Interviewer: The target is a DUF4032 domain-containing protein from unclassified Candidatus Omnitrophota.

Target sequence: MKDLKELLKDKKVVEEINKHLWNESQKAGYSIGLERATDEWLRLYAAEWMKYHNPEGYRKWKEKRKK

Starting antibody Fv, each chain numbered sequentially: VH: QVQLVQSGAEVKKPGASVKLSCKASGYTDTYQYTNWVRQAPGQGLEWIGRINTLLRDISYAQKFQGRATLTADESTSTAYMELSSLRSEDTAVYFCARRDSYDSGLALAYWGQGTLVTVSS VL: DIQMTQSPSSLSASVGDRVTITCRASQSVSDYLNWYQQKPGKAPKLLIYAASSLQSGVPSRFSGSGSGTDFTLTISSLQPEDFATYYCQQSYSSESTFGQGTKVEIK

In silico complex, binder last:
């Protein structure tokens, strides 16, 4: 949740958010907008993305949750 | 405490432009969009657009495309809305608004006090 | 764009009444539907977000229900401070839209 600003500066993250935007907009029949697409991606996919692209940060974040 | 403080009232003639400001304070999350909403006297709320400089995203309602321009200065936490080619029907109170959190239905939890723009000949 | 239609446009009610306001979307907005209260000369105040979630600091007599195209705001027992205009807003599509408003007046 915190430091989401740093995640959103990553061009590859932005590319994934735009893919989500496109896919969900096709399902909806109109654009859902980048604001909604960003919030959905962060909720649904950000943890998995960090797992593969920042394993150290993911491991630390996961350990905070057990407490 | 999140506060949105808007610039003062404006009186304009038809054909002119107006540029309004909205300064945010107390925010811990700079990722959020600033939205602009207006209300003509005795009328309902009308969404104009929103801007986020981190995502480099600006959206306008179709009605305002080409006349409204949204900008922002992150260093001063200030958003701006410029409306050109003003007409009498642009007379309204103009609000800025922002969300509270990431997962709140994209609802506008914080509102500025509003800026009255009067367009008269 | 997605058109939002509120019903009724106005109503008169007494303190203690149960008040129901409806909002219909021209296409599905899932649960991306928000409710606002506005008093004359003031900015709108968020009451309900995501169709049914109560905003912090809002009295529990306010509730929201619905999904898709049909939504309801309910005030279980109207109080003197609840006489205001109420707006729904969809945040589902990139162009957000408001309903036309419902004015709740004292009778």
């Amino acid at each position: 949740m915190k430091d989401l600003k740093e995640l959103l500066k990553d061009k590859k993250v932005v590319e994934e958010i735009n893919k989500h935007l496109w896919n969900e907009s096709q399902k909806a029949g109109y654009s859902i907008g980048l604001e909604r697409a960003t919030d959905e991606w962060l909720r649904l996919y950000a943890a998995e993305w960090m797992k593969y692209h920042n394993p150290e940060g993911y491991r630390k974040w996961k350990e905070k949750r057990k407490k | 405490q999140v506060q949105l403080v808007q610039s003062g009232a404006e009186v304009k003639k038809p054909g002119a432009s107006v540029k309004l400001s909205c300064k945010a304070s107390g925010y811990t999350d700079t990722y959020q969009y600033t939205n602009w909403v207006r209300q003509a006297p005795g009328q309902g709320l009308e969404w104009i657009g929103r801007i986020n400089t981190l995502l480099r995203d600006i959206s306008y309602a179709q009605k305002f495309q080409g006349r409204a321009t949204l900008t922002a200065d992150e260093s001063t936490s200030t958003a701006y809305m410029e409306l050109s080619s003003l007409r009498s029907e642009d007379t309204a109170v103009y609000f800025c608004a922002r969300r509270d959190s990431y997962d709140s239905g994209l609802a506008l939890a914080y509102w500025g006090q509003g800026t009255l723009v009067t367009v008269s000949s | 764009d997605i058109q939002m239609t509120q019903s009724p446009s106005s109503l008169s009610a007494s303190v203690g009444d149960r008040v129901t306001i409806t909002c219909r979307a021209s296409q599905s907005v899932s649960d991306y539907l928000n409710w606002y209260q506005q008093k004359p000369g003031k900015a709108p105040k968020l009451l309900i977000y995501a169709a049914s979630s109560l905003q912090s600091g809002v009295p529990s007599r306010f509730s929201g229900s619905g999904s898709g195209t049909d939504f309801t705001l309910t005030i279980s027992s109207l109080q003197p401070e609840d006489f205001a205009t109420y707006y729904c807003q969809q945040s589902y599509s990139s162009e957000s839209t408001f309903g036309q408003g419902t004015k709740v007046e004292i009778k």

Designer: Every structure and every effect on binding discussed here comes from computation, not measurement.

Interviewer: The first step is VH T53S with VL S94A. What do the old residues touch?

Designer: The starting design has no reliable pose, so contacts can't be assigned. Predicted binding is unchanged by these small substitutions, and the pose stays uncertain.

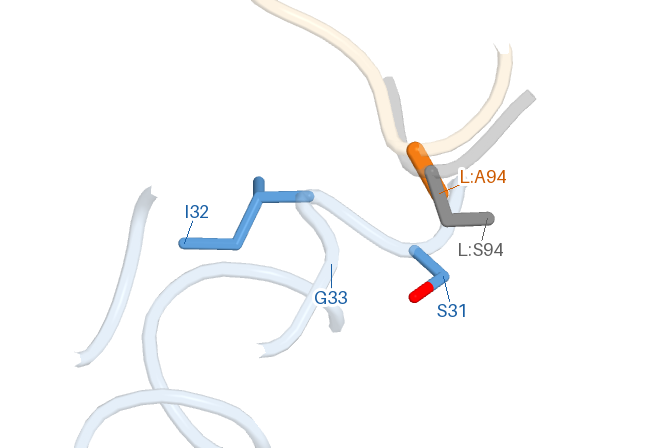
VL S94A, with the old side chain gray, the new one orange, and target Ser31, Ile32 and Gly33 blue. Throughout, dashed lines are the polar contacts of just the one model drawn; some don't hold up in repeat predictions, and the text doesn't count them.

Interviewer: What about VH R99N/L106Y, both in CDR-H3?

Designer: The pair ranks worse. It removes a charge and adds an aromatic ring, but without a trustworthy pose I can't say which matters.

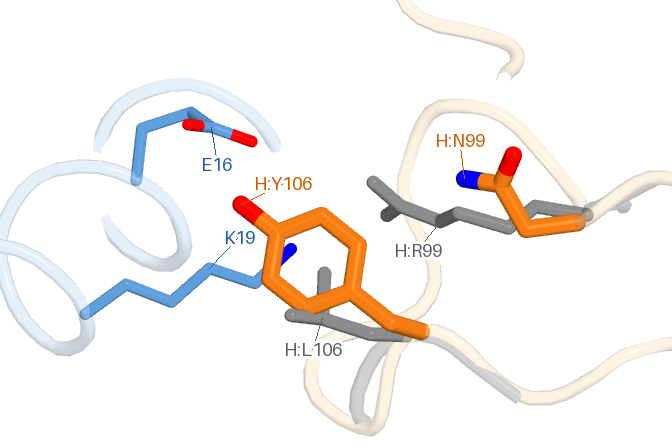
VH R99N/L106Y near target Glu16 and Lys19, with the old binder overlaid on the new pose.

Interviewer: And VH L55N/R99Y?

Designer: Predicted binding is reduced, with no settled pose. Both substitutions at VH Arg99 accompany a decline, hinting that its charge is useful, though neither comes alone.

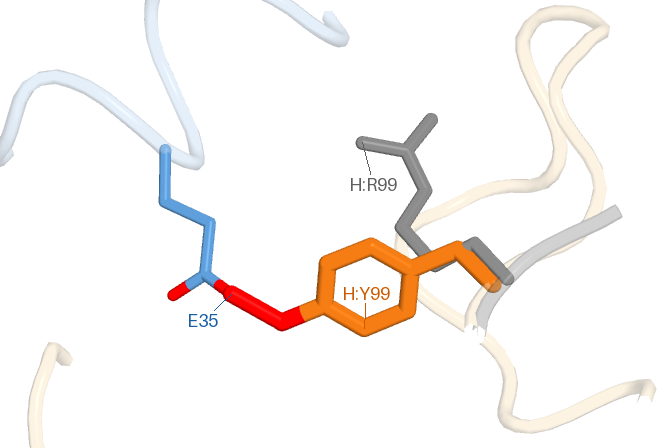
VH R99Y near target Glu35, with the old binder overlaid on the new pose.

Interviewer: VH Y33K with VL S94D introduces opposite charges.

Designer: That is predicted to be neutral. The placement remains unclear, and the starting design stays the incumbent.

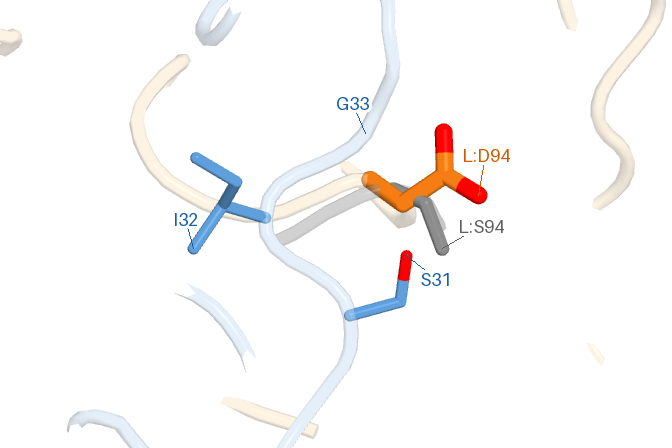
VL S94D with target Ser31, Ile32 and Gly33.

Interviewer: How does VH L106N with VL S94W fare?

Designer: It underperforms in silico. CDR-H3 loses a hydrophobic side chain and CDR-L3 gains a bulky one, but no dependable contacts explain the result.

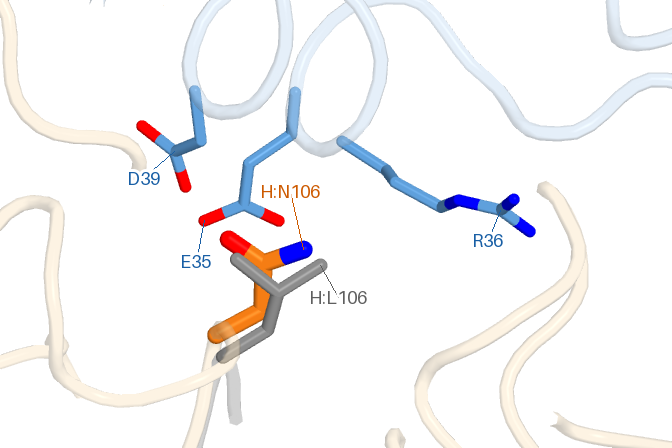
VH L106N with target Glu35, Arg36 and Asp39.

Interviewer: Next comes VH Y31R, in CDR-H1, with VL S94T.

Designer: This ranks worse, and the pose is too uncertain to support a reason.

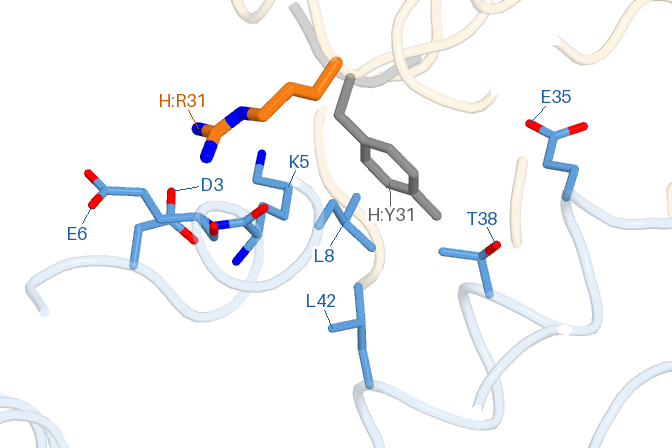
VH Y31R with target residues including Lys5, Leu8, Glu35 and Thr38.

Interviewer: Suppose both side chains shrink, in VH Y31V/L106V?

Designer: The pair is predicted to be deleterious. Less hydrophobic surface could be the cause, but the pose is still unresolved.

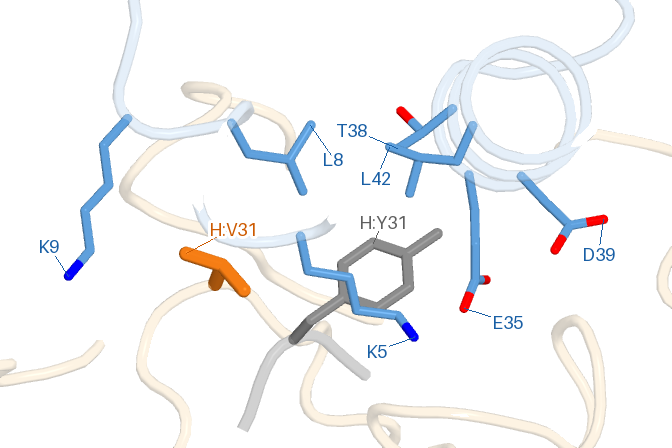
VH Y31V with target residues including Leu8, Thr38 and Leu42.

Interviewer: Then VH T30D with VL S94G, where neither old residue has an assignable contact?

Designer: Predicted binding is improved, making this the incumbent, and a pose emerges. VH Asp30 forms a salt bridge with target Lys5, while VL Gly94 hydrogen-bonds backbone to backbone with target Ser31 and Ile32. Glycine's flexibility may let CDR-L3 lie against that target loop, though I can't divide the credit between the substitutions.

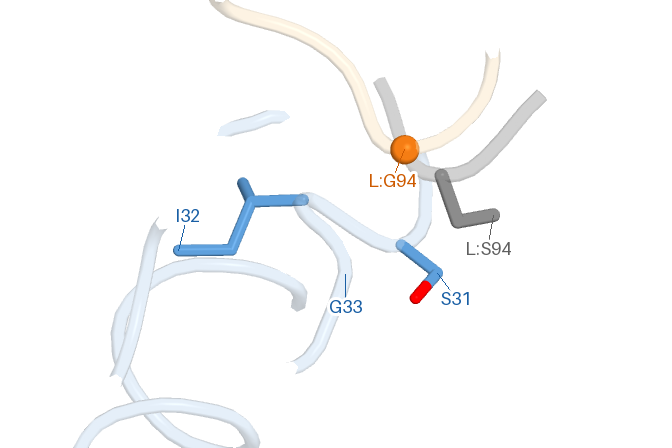
VL S94G with target Ser31, Ile32 and Gly33.

Interviewer: On that background, consider VH T28F with VL Y92G.

Designer: VH Thr28 has no consistent target contact. VL Tyr92 rests against target Arg36 and hydrogen-bonds to it through the backbone. The variant ranks far better and becomes the incumbent. VH Phe28 makes no lasting contact either, and VL Gly92 keeps the backbone bond. VL Ser28 gains a backbone hydrogen bond to target Tyr30, and VL Tyr32 now lies against target Glu40. Removing the ring may let the light chain settle closer, although an indirect contribution from VH Phe28 remains possible.

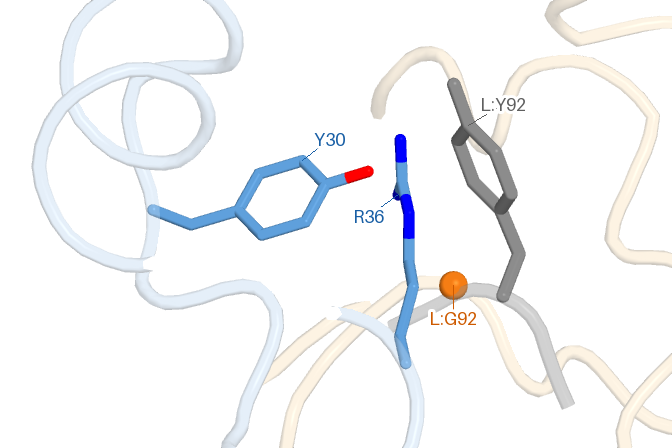
VL Y92G with target Tyr30 and Arg36.

Interviewer: What happens with VH L54Q and VL V29Y?

Designer: VH Leu54, in CDR-H2, sits against target Lys5, Leu8 and Lys9, while VL Val29 grazes target Tyr30. Predicted binding is unchanged. VL Tyr29 meets target Tyr30 more fully, but VH Gln54 only brushes Leu8 and Lys9. The salt bridge to target Lys5 passes from VH Asp30 to VH Asp29, and VH Tyr31 leaves target Leu4. Gains and losses may cancel.

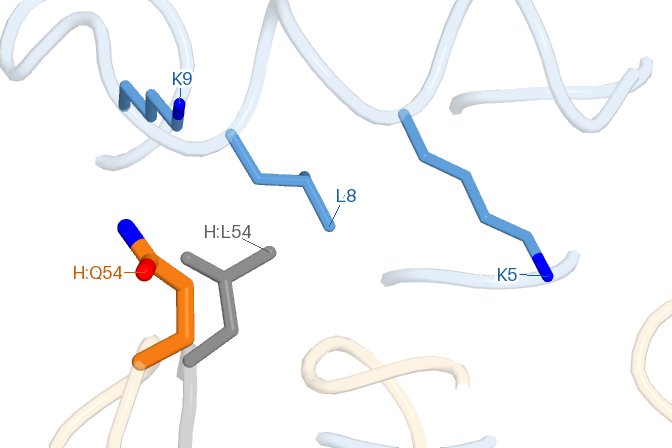
VH L54Q with target Lys5, Leu8 and Lys9.

Interviewer: VH Y31F with VL Y32L replaces two tyrosines. What do they touch?

Designer: VH Tyr31 covers target Leu4 and Leu8. VL Tyr32 lies along target Arg36 and Glu40, hydrogen-bonding to Glu40 and Arg43. The change is predicted to be neutral. VH Phe31 retains only target Leu8, VL Leu32 only target Arg36, and VH Asp30 stops packing against target Lys5. The tyrosine's hydrogen bonds seem dispensable, perhaps because water competes for them.

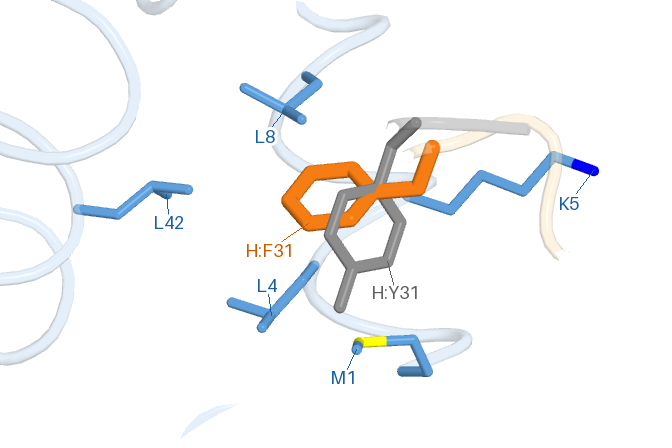
VH Y31F with target residues including Leu4, Lys5 and Leu8.

Interviewer: And VH D30W/Y31E?

Designer: VH Asp30 pairs with target Lys5, beside VH Tyr31 on the leucines. The variant ranks about level with the incumbent. VH Trp30 finds no stable partner, while VH Glu31 contacts target Lys5 and VH Leu54 lets go of it. VH Tyr102 reaches target Lys2. These new contacts might compensate, and the salt bridge appears optional.

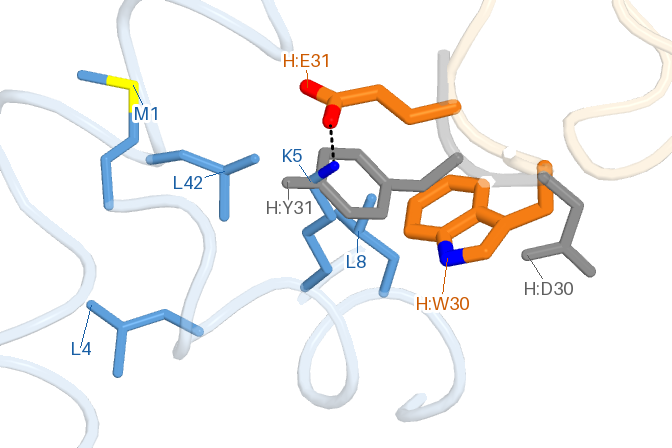
VH D30W/Y31E with target residues including Leu4, Lys5 and Leu8.

Interviewer: What of VH L106P with VL S93N?

Designer: VH Leu106 nestles against target Glu35, Arg36 and Asp39, and VL Ser93 against target Tyr30. Predicted binding holds steady. VL Asn93 keeps its contact, but VH Pro106 just skims Glu35 and Asp39. The VH Asp30 salt bridge goes, as does the bond from VL Gly94 to target Ser31. Possibly offsetting this, VH Tyr31 meets target Thr38 and hydrogen-bonds to target Asp39 and the Glu35 backbone.

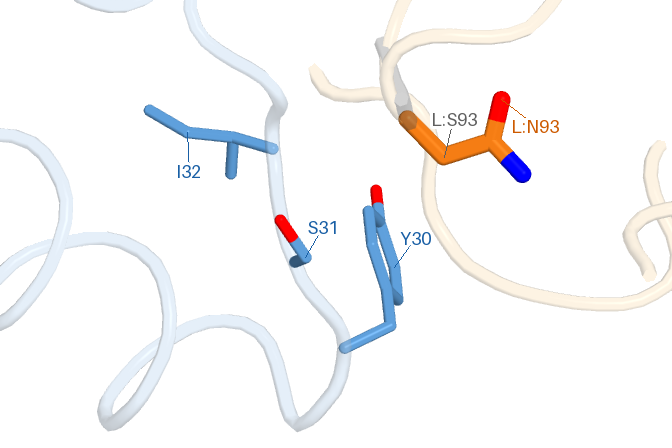
VL S93N with target Tyr30, Ser31 and Ile32.

Interviewer: How about VL Q27L/Y32E, in CDR-L1?

Designer: VL Gln27 leans on target Tyr30, and VL Tyr32 spans target Arg36, Glu40 and Arg43. This performs about the same in silico. VL Leu27 keeps Tyr30, VL Glu32 touches only Arg36, and VH Arg99 loses a salt bridge to target Glu35. An acid at VL position 32 forms no salt bridge despite the nearby arginines, perhaps because target Glu40 is also close.

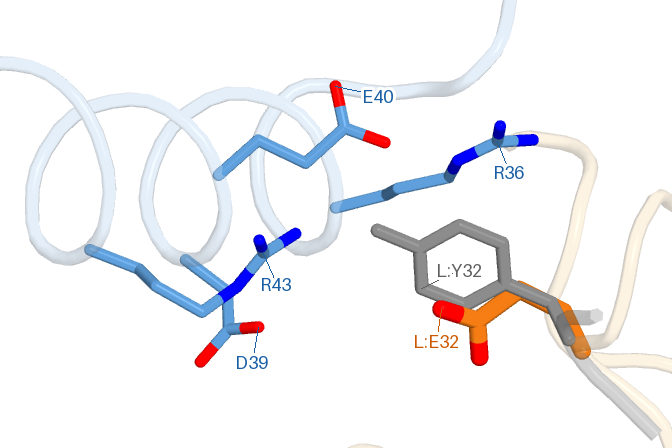
VL Y32E with target Arg36, Asp39, Glu40 and Arg43.

Interviewer: Take VH R50P with VL G92A.

Designer: VH Arg50 packs against target Glu35 and forms a salt bridge with it, and VL Gly92 has its backbone bond to target Arg36. The ranking hardly moves. VH Pro50 keeps only a glancing contact, while VL Ala92 preserves the bond and adds contact with target Tyr30. A methyl group apparently fits there, and may offset the lost charge pair.

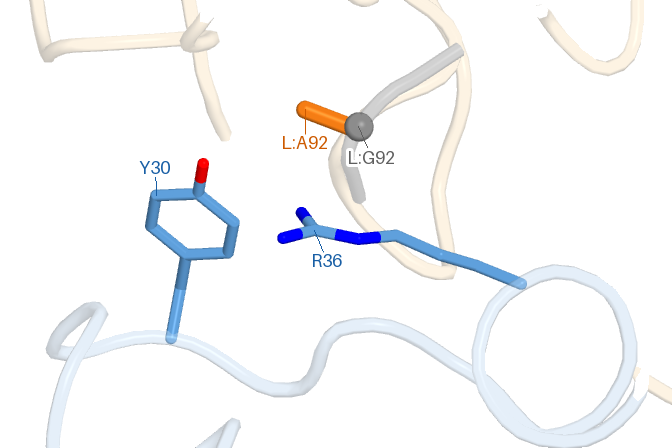
VL G92A with target Tyr30 and Arg36.

Interviewer: What about larger rings, VH Y31W with VL Y32W?

Designer: These replace the tyrosines on target Leu4 and Leu8 and on target Arg36, Glu40 and Arg43. They are predicted to be neutral. VH Trp31 touches target Leu8 and Thr38, and VL Trp32 covers target Arg36 and Glu40 without hydrogen bonds. The salt bridges from VH Asp30 to target Lys5 and VH Arg99 to target Glu35 disappear. Both sites seem to accept bulk without rewarding it.

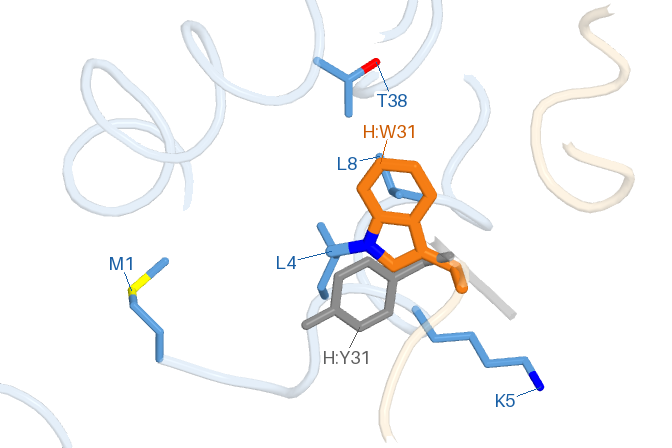
VH Y31W with target residues including Leu4, Leu8 and Thr38.

Interviewer: And VH N35K/G105F?

Designer: Neither VH Asn35 nor VH Gly105 touches the target consistently. The variant outperforms the incumbent in silico and replaces it. VH Lys35 forms a salt bridge with target Glu35, which VH Arg99 gives up, and VH Phe105 lies against target Arg43. VH Tyr31 gains target Thr38, and VH Tyr102 gains target Leu4 and Asp39. VH Asp30 loses its salt bridge, and VH Leu55 leaves target Leu8. A lysine facing an acid and a ring beside an arginine are both plausible contributors, but neither is isolated.

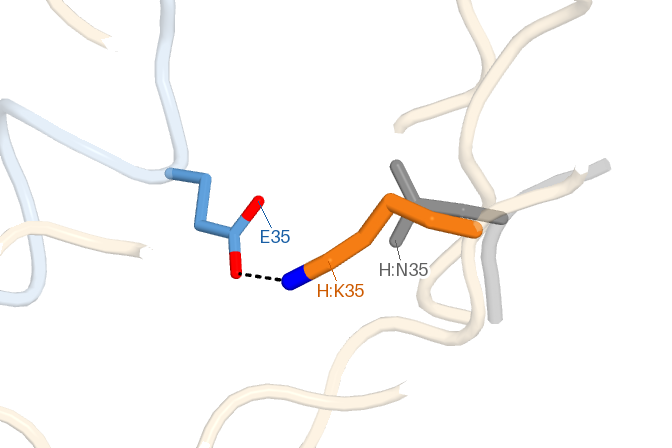
VH N35K with target Glu35.

Interviewer: Which design is best overall?

Designer: This one, carrying VH T28F/T30D/N35K/G105F and VL Y92G/S94G. It ranks far better than the start and has a confidently predicted interface.

Its sequence is: VH: QVQLVQSGAEVKKPGASVKLSCKASGYFDDYQYTKWVRQAPGQGLEWIGRINTLLRDISYAQKFQGRATLTADESTSTAYMELSSLRSEDTAVYFCARRDSYDSFLALAYWGQGTLVTVSS VL: DIQMTQSPSSLSASVGDRVTITCRASQSVSDYLNWYQQKPGKAPKLLIYAASSLQSGVPSRFSGSGSGTDFTLTISSLQPEDFATYYCQQSGSGESTFGQGTKVEIK

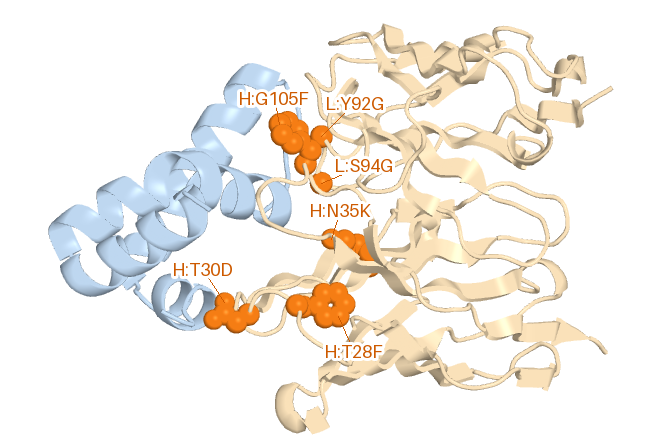
The final complex, with the target pale blue, the binder pale orange, and side chains that differ from the start as orange spheres.

Interviewer: What does this target want from a binder?

Designer: The predictions favor positive charge facing its acidic helix surface: VH Lys35 and Arg50 at target Glu35, and VH Arg99 at target Asp39. They also favor aromatic CDR-H3 residues. VH Phe105 meets target Arg43, and VH Tyr102 reaches target Leu4, Asp39, Leu42, Arg43 and Arg65, the last also paired with VH Asp103.

Hydrophobic side chains at VH 31, 54 and 55 cover target Leu4, Leu8, Leu34, Thr38 and Leu42, while VH Leu106 lies along target Glu35, Arg36 and Asp39. On the light chain, the predictions favor glycine at 94 and a small residue at 92, whose backbones bond to target Ser31 and Arg36, with CDR-L1 against target Tyr30.

I would avoid bulk at VL 92 and 94 and the loss of VH Arg99, though that evidence comes from paired substitutions. Once a pose is established, VH 31 and VL 32 tolerate varied side chains, but none of those replacements improves predicted binding.